Minibinder variants against a DUF3888 domain-containing protein

The site on the DUF3888 domain-containing protein from the Terrabacteria group posed a twofold chemical problem. A binder had to cover a helical surface where aromatic and aliphatic side chains were mixed with small polar ones, and also satisfy the backbone hydrogen bonds of a strand edge. All structures and binding outcomes here were computed predictions, not laboratory measurements.

Target sequence: MAWSNFAFLFLFTYSTLLAINIRYHHVNEVLSSVTHDHIYHVTTMDLVTYELYFEKPLVRVVVANHFNLNMKRENYEYTITFYTNGVVSEESERSRYFTINLVCPLGFGVTFDKTFAYYVS

Starting binder sequence: SLEAELMSQALATSLRIKRLIFALIKVRDNAPYIYVVSNEGGRIVVRPYGADDEDDEEAKEDRRRRAAKARELLPQLQAALAEFASLLEQLAAV

Co-folded model of the target and the binder:
């Protein structure tokens, strides 16, 4: 009888750890894939200066669509922040630096919270 | 009953262990991943920034902050694991 308690505790502990780990890996892959799948498409070269920049409206749309498609039914929140010279800026439709923060509860009181940053050199 | 109380405590400790493990994973991943986008020979190239830059002062300070947080969390995880092991031993004696 006491041995069934051990089996239950082990299976409960293992199965919930596995479930959290699967969700963490999925959410982390969705956030990480922005880099590989979308950054090329939101980066433009100024034909006069040959400097690279990000188009703010395009970043917003592409990131929103990416999360909407790939996060499916997850309860998530994200924030995109654009910077000029290290200061948050809303002046221009162009940016040389932005961050994406993604927050997603994974269950059992565990929360994914991670930030990716992109800047042009 | 004693068995029911021990089971309740073991389940609660199991959940606390899970939270501590993922808090430590978050400490490892808490620094933002930084990517540099550049024009290399007419192509847009995306590369991780400073993956091995041990001399960057901001990276050094960030590593210190993460190390301090890990030092705070690790004893808590060790204590929770010891508590879980103790509860399993007590349940075996019932």
């Amino acid at each position: 009888m006491a041995w069934s308690n051990f089996a239950f505790l082990f299976l409960f502990t293992y199965s919930t750890l596995l479930a959290i780990n699967i969700r963490y890996h999925h959410v982390n892959e969705v956030l990480s894939s922005v880099t590989h799948d979308h950054i090329y498409h939101v980066t433009t070269m100024d034909l006069v200066t040959y400097e690279l920049y990000f188009e703010k409206p395009l970043v917003r749309v592409v990131v929103a669509n990416h999360f909407n498609l790939n996060m499916k039914r997850e309860n998530y929140e994200y924030t995109i922040t654009f910077y000029t010279n290290g200061v948050v800026s809303e002046e221009s439709e162009r940016s040389r630096y932005f961050t994406i923060n993604l927050v997603c509860p994974l269950g059992f009181g565990v929360t994914f919270d991670k930030t990716f940053a992109y800047y042009v050199s | 009953s004693l068995e029911a109380e021990l089971m309740s405590q073991a389940l609660a400790t199991s959940l606390r262990i899970k939270r501590l493990i993922f808090a430590l994973i978050k400490v490892r991943d808490n620094a933002p991943y930084i990517y540099v986008v550049s024009n290399e020979g007419g192509r847009i190239v995306v590369r991780p920034y400073g993956a091995d830059d041990e001399d960057d002062e901001e990276a050094k300070e960030d590593r210190r902050r993460r190390a301090a947080k890990a030092r705070e969390l690790l004893p808590q995880l060790q204590a929770a694991l010891a508590e879980f092991a103790s509860l399993l031993e007590q349940l075996a004696a019932v």

The 94-residue binder laid its first helix along the target's helical surface and paired its first strand with the target's strand edge. Each design was made from the best sequence so far, called the parent sequence, and mutations were carried forward only where stated.

1. Compared with the parent sequence, the binder carrying D to A at position 29 showed a predicted loss of affinity. In the first helix, the aspartate had hydrogen-bonded to target Y24 and formed a salt bridge with target K114. Alanine could do neither, which may explain why the design had no reliable modelled placement.

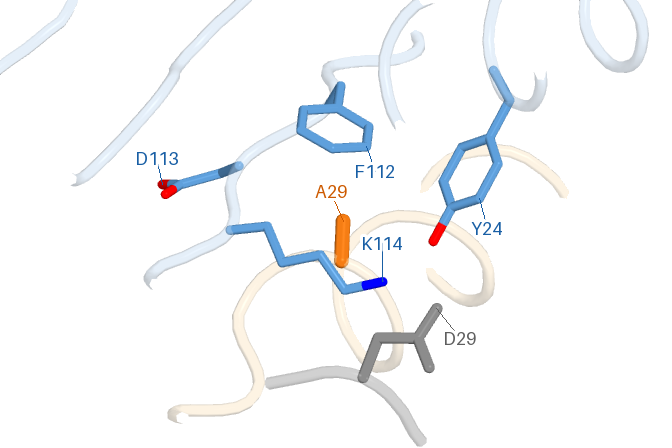
D to A at position 29, overlaid on the parent pose near target Y24 and K114, with the old side chain gray, the new one orange and target residues blue. These views use one predicted model apiece and draw its polar contacts as dashes; the discussion ignores those that don't recur across predictions.

2. The variant with F to H at position 84 was predicted to bind less tightly than the parent sequence. This second-helix phenylalanine had only grazed target T13, yet the variant could not be placed with confidence. So slight a contact did not explain the loss, though a more polar ring may have disturbed the binder's own packing.

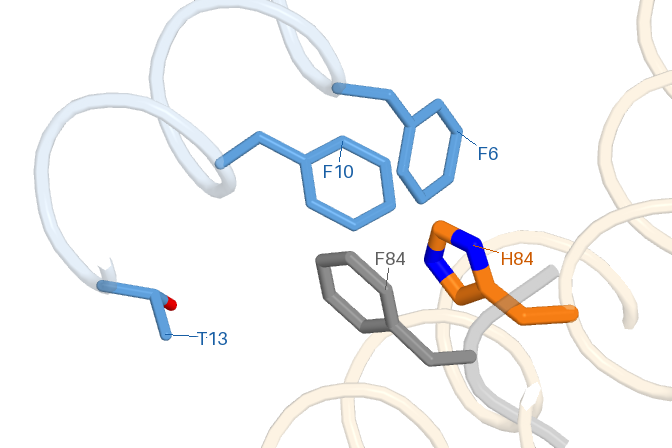
F to H at position 84, with target F6, F10 and T13.

3. L to E at position 88 was a probable impairment to predicted binding. The leucine, also in the second helix, had rested against target F6, and the mutation left the bound arrangement uncertain. Holding a carboxylate against a nonpolar ring was likely costly.

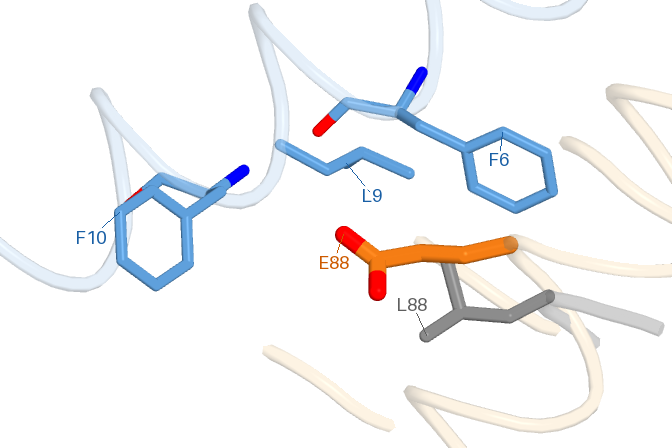
L to E at position 88, overlaid on the parent pose near target F6, L9 and F10.

4. A to K at position 92 gave predicted affinity on a par with the parent sequence. Both residues touched target F6, and near the binder's C-terminus the lysine could presumably keep its charge in water. Elsewhere, binder K18 and R19 gained contacts with target I20 and G109, respectively, while binder F22 lost target N21.

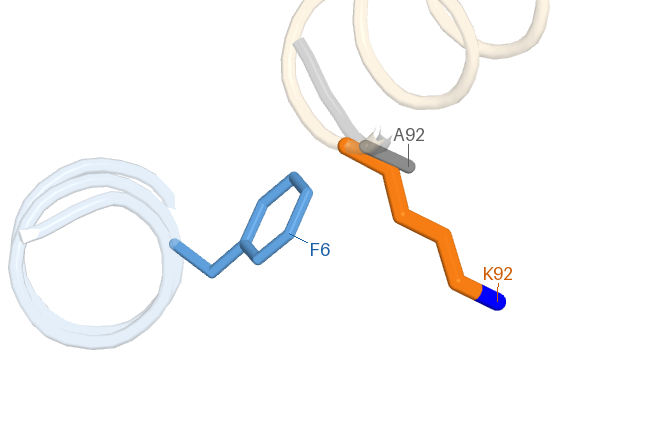
A to K at position 92, with target F6.

5. With the parent sequence as the baseline, K to S at position 26 plus D to Q at position 29 lowered predicted affinity. No dependable complex emerged. Binder K26 had only brushed target D113, whereas D29 had engaged target Y24 and K114. Loss of the negative charge would fit design 1, but the two mutations were not separated.

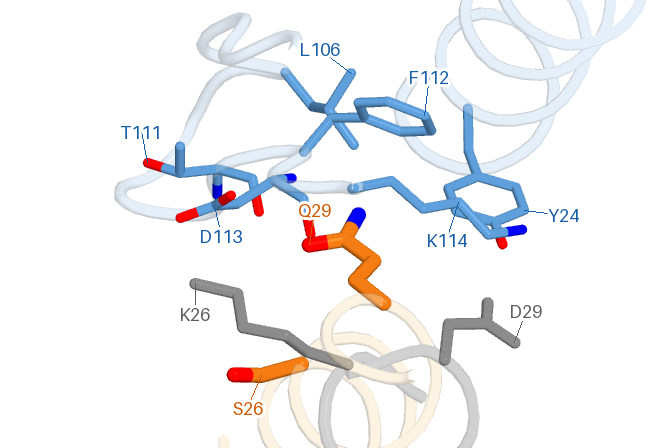
K to S at position 26 and D to Q at position 29, with target Y24, D113 and K114.

6. Relative to the parent sequence, the binder carrying I to V at position 34 showed essentially no change in predicted affinity. This first-strand position kept its contact with target Y119 and added target A117, while binder N39 lost target M45. Both side chains are beta-branched and suit strands, which probably made the exchange easy.

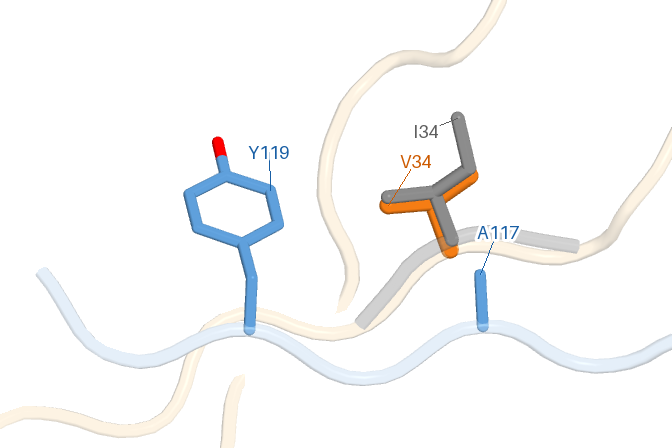
I to V at position 34, with target A117 and Y119.

7. The variant with M to E at position 7 was predicted to bind more weakly than the parent sequence. Early in the first helix, methionine had lain against target N5, F8 and L9. The glutamate design found no convincing placement, plausibly because its charge was poorly accommodated in this mostly hydrophobic patch.

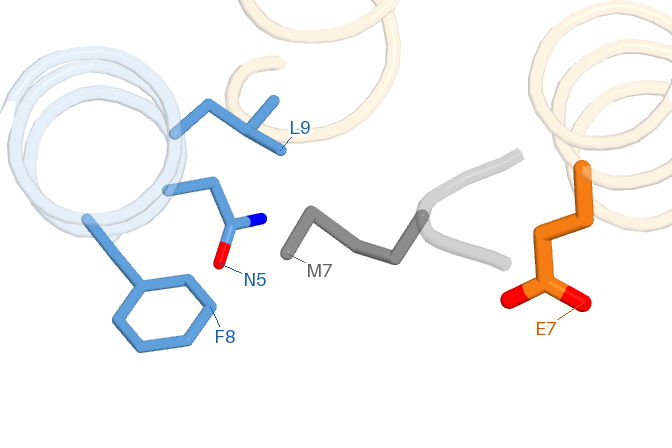
M to E at position 7, overlaid on the parent pose near target N5, F8 and L9.

8. K to G at position 18 was probably a wash for predicted binding. From the middle of the first helix, lysine had contacted target T13, T16 and L17 and hydrogen-bonded to T16. Glycine scarcely reached L17, and binder E3, A10 and L15 also lost contacts. That so much could go suggested that lysine's contacts had been offset by a cost, perhaps partial burial of its charge.

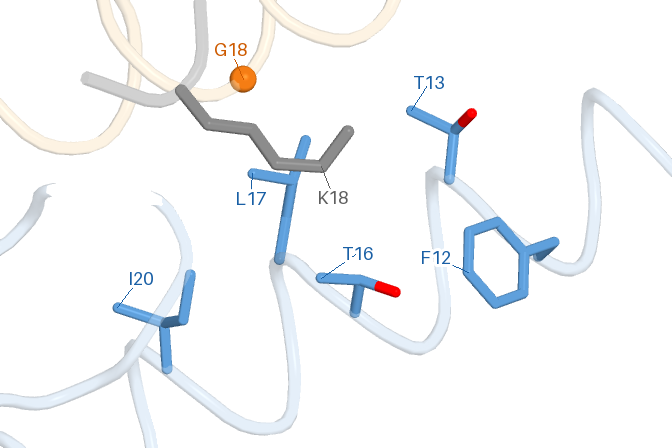
K to G at position 18, with target T13, T16 and L17.

9. Against the parent sequence, Y to H at position 33 raised predicted affinity, and the mutation was carried forward. Like tyrosine, this first-strand histidine lay against target K114 and F116 and kept a backbone hydrogen bond to target A117, although the one to target T115 disappeared. The contacts did not explain the gain.

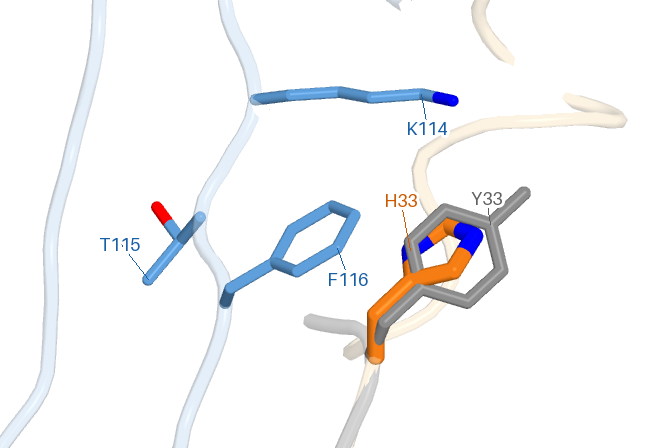
Y to H at position 33, with target K114, T115 and F116.

10. The variant with L to H at position 15 was predicted to bind about as tightly as the new parent sequence. The first-helix leucine had touched target F12 and F108, whereas histidine kept only F12. Binder R19 lost its hydrogen bond to the target F108 backbone and binder K18 lost target T13, but a new contact between binder Y49 and target Y119 may have compensated.

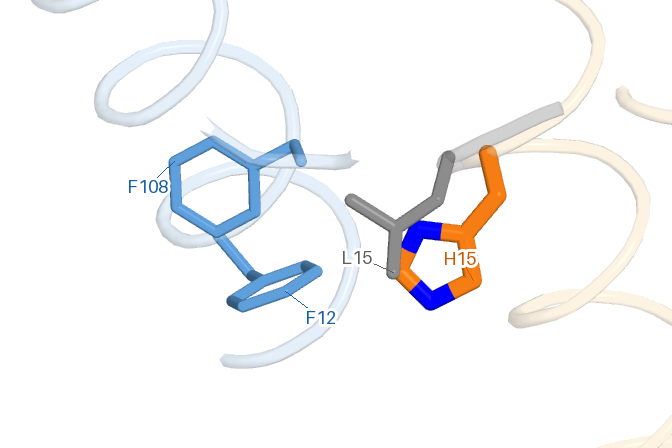
L to H at position 15, with target F12 and F108.

11. K to I at position 18 gave a large gain in predicted affinity and entered the parent sequence. Isoleucine still contacted target T13, T16 and L17, but lost target I20 and the hydrogen bond to T16. The hydrogen bond from binder S14 to target T13 also went. Taken with design 8, this suggested that the site favored nonpolar bulk: glycine removed both charge and packing, whereas isoleucine removed the charge and still filled the space.

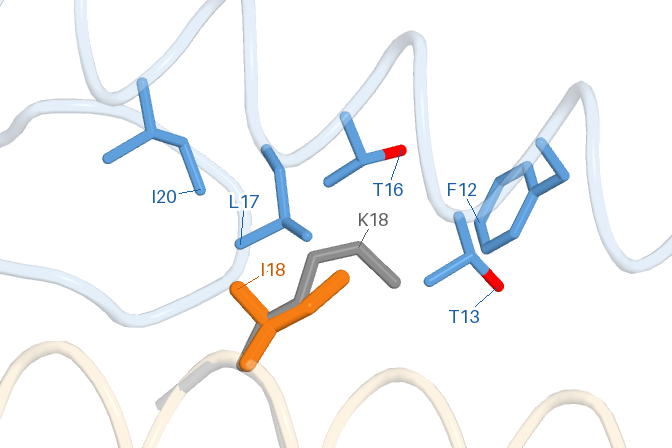
K to I at position 18, with target T13, T16, L17 and I20.

12. With the parent sequence as the baseline, V to Y at position 37 kept predicted affinity about level. The first-strand valine had contacted target T43, F54 and V120. Tyrosine kept F54, reached target I39, Y40 and Y118, and hydrogen-bonded to the target T35 backbone, while binder V46 lost target I39. Backbone pairing with target Y119 and S121 survived, so the larger ring apparently just traded one set of side-chain contacts for another.

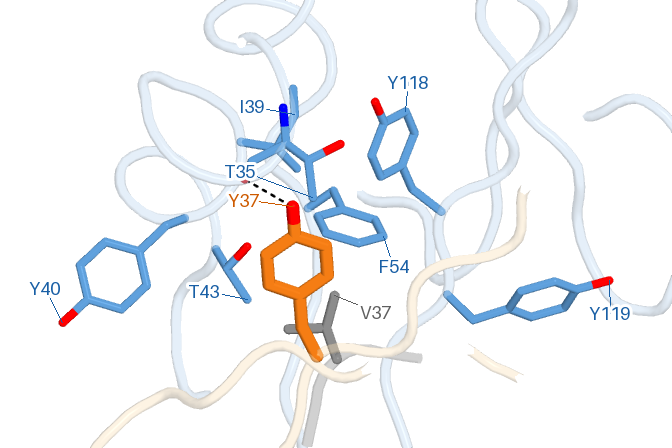
V to Y at position 37, with target T35, I39, Y40, F54 and Y118.

13. F to Q at position 22 probably impaired predicted binding. The first-helix ring had spanned target L17, I20, N21, Y24 and V110, of which glutamine kept only I20 and V110. Binder I21 picked up target L17, but this apparently could not replace the broad aromatic surface.

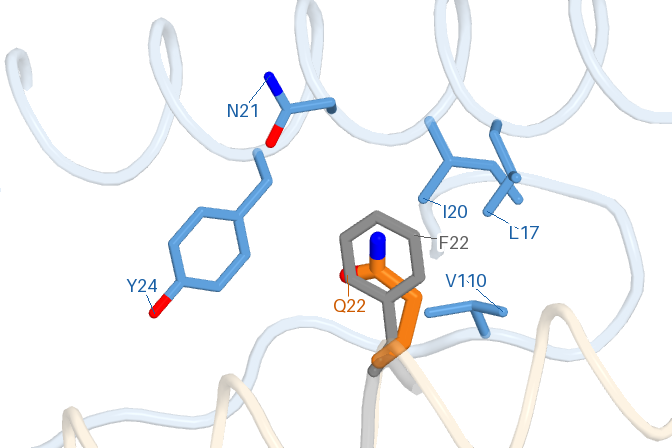
F to Q at position 22, with target L17, I20, N21, Y24 and V110.

14. F to S at position 22 together with Y to G at position 35 gave a loss of predicted affinity. Serine retained only target V110. In the first strand, glycine preserved backbone pairing with target A117 and Y119 but gave up tyrosine's packing against target T35, F116 and Y118. Removing aromatic surface probably outweighed new contacts from binder S14, I21 and D29, though each mutation's share remained unknown.

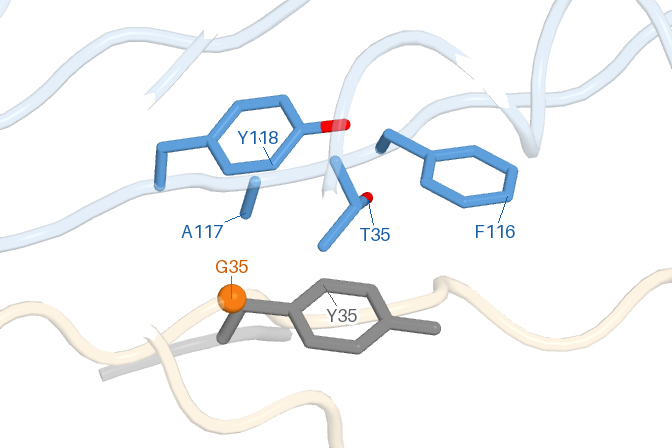
Y to G at position 35, with target T35, F116, A117 and Y118.

15. Set against the parent sequence, N to L at position 39 left predicted affinity near baseline. The first-strand asparagine had rested on target L52, while leucine only skimmed target M45 and L52. The added hydrophobic surface probably stayed too exposed to help.

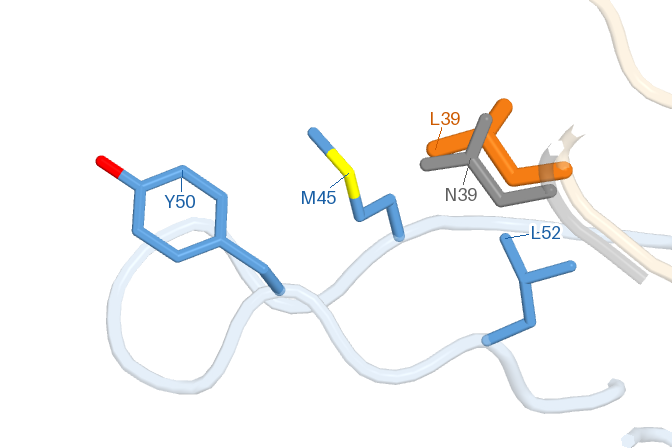
N to L at position 39, with target M45, Y50 and L52.

16. Compared with the parent sequence, the binder carrying L to I at position 15 and K to M at position 26 showed a gain in predicted affinity, and both mutations were kept. Isoleucine preserved leucine's contacts with target F12 and F108. Farther along the first helix, methionine settled against target Y24 and T111, where lysine had hardly reached target D113. This new packing was a plausible cause, but neither mutation was tested alone.

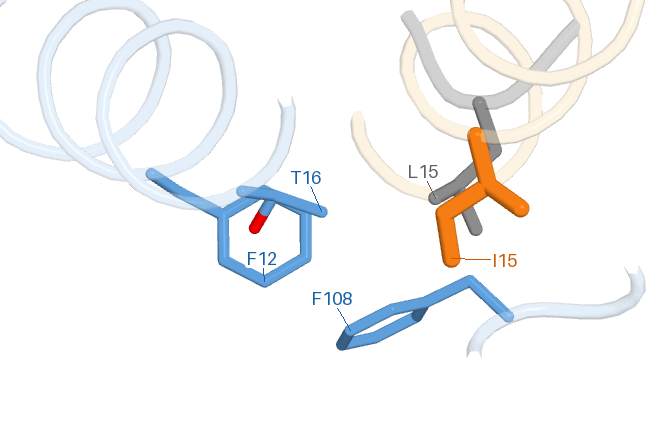
L to I at position 15, with target F12, T16 and F108.

17. The variant with I to L at position 44 was predicted to bind about as tightly as the parent sequence. This second-strand position kept target Y40 and T43 and added target L52. Binder N39 meanwhile lost that same residue and binder V37 lost target V120, so the changes may have cancelled.

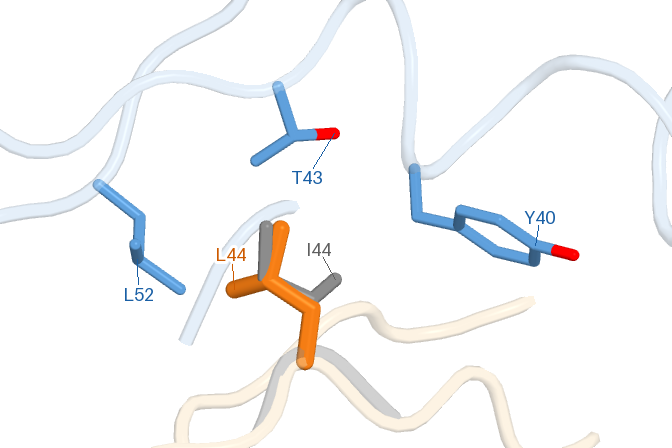
I to L at position 44, with target Y40, T43 and L52.

Design 16 was the best overall, with a confidently modelled interface and far better predicted binding than the start. It carried L to I at position 15, K to I at position 18, K to M at position 26 and Y to H at position 33.

Final binder sequence: SLEAELMSQALATSIRIIRLIFALIMVRDNAPHIYVVSNEGGRIVVRPYGADDEDDEEAKEDRRRRAAKARELLPQLQAALAEFASLLEQLAAV

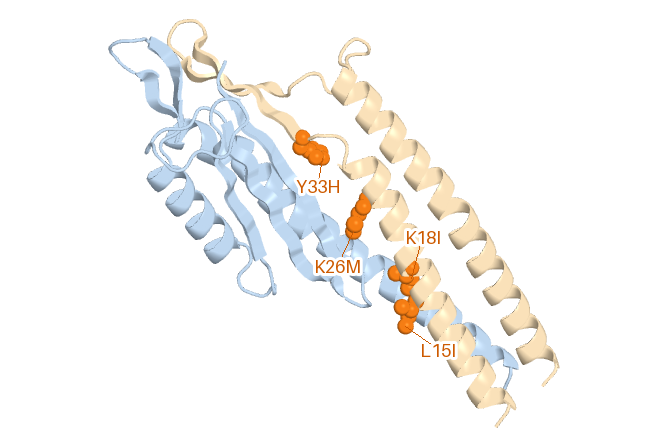
The final complex, with the target pale blue, the binder pale orange and side chains that differ from the start as orange spheres.

The predictions favored a largely hydrophobic face on the binder's first helix: methionine at position 7, nonpolar bulk such as isoleucine at 18 and an aromatic ring at 22, with I15 and M26 favored as a pair. They also favored aspartate at 29, which in the final complex kept its hydrogen bond to target Y24 but not the salt bridge. In the second helix, binder F84 and L88 covered the aromatic patch of target F6 and F10.

Along the strand, the favored design paired its backbone with target A117, Y119 and S121 through binder positions 33, 35 and 37, with histidine preferred to tyrosine at 33 and tyrosine retained at 35. Binder positions 34, 37, 39, 44 and 92 tolerated the mutations tried without benefit. The predictions argued against negative charge at 7 or 88, more polar replacements at 22 or 84, and removing the acid at 29.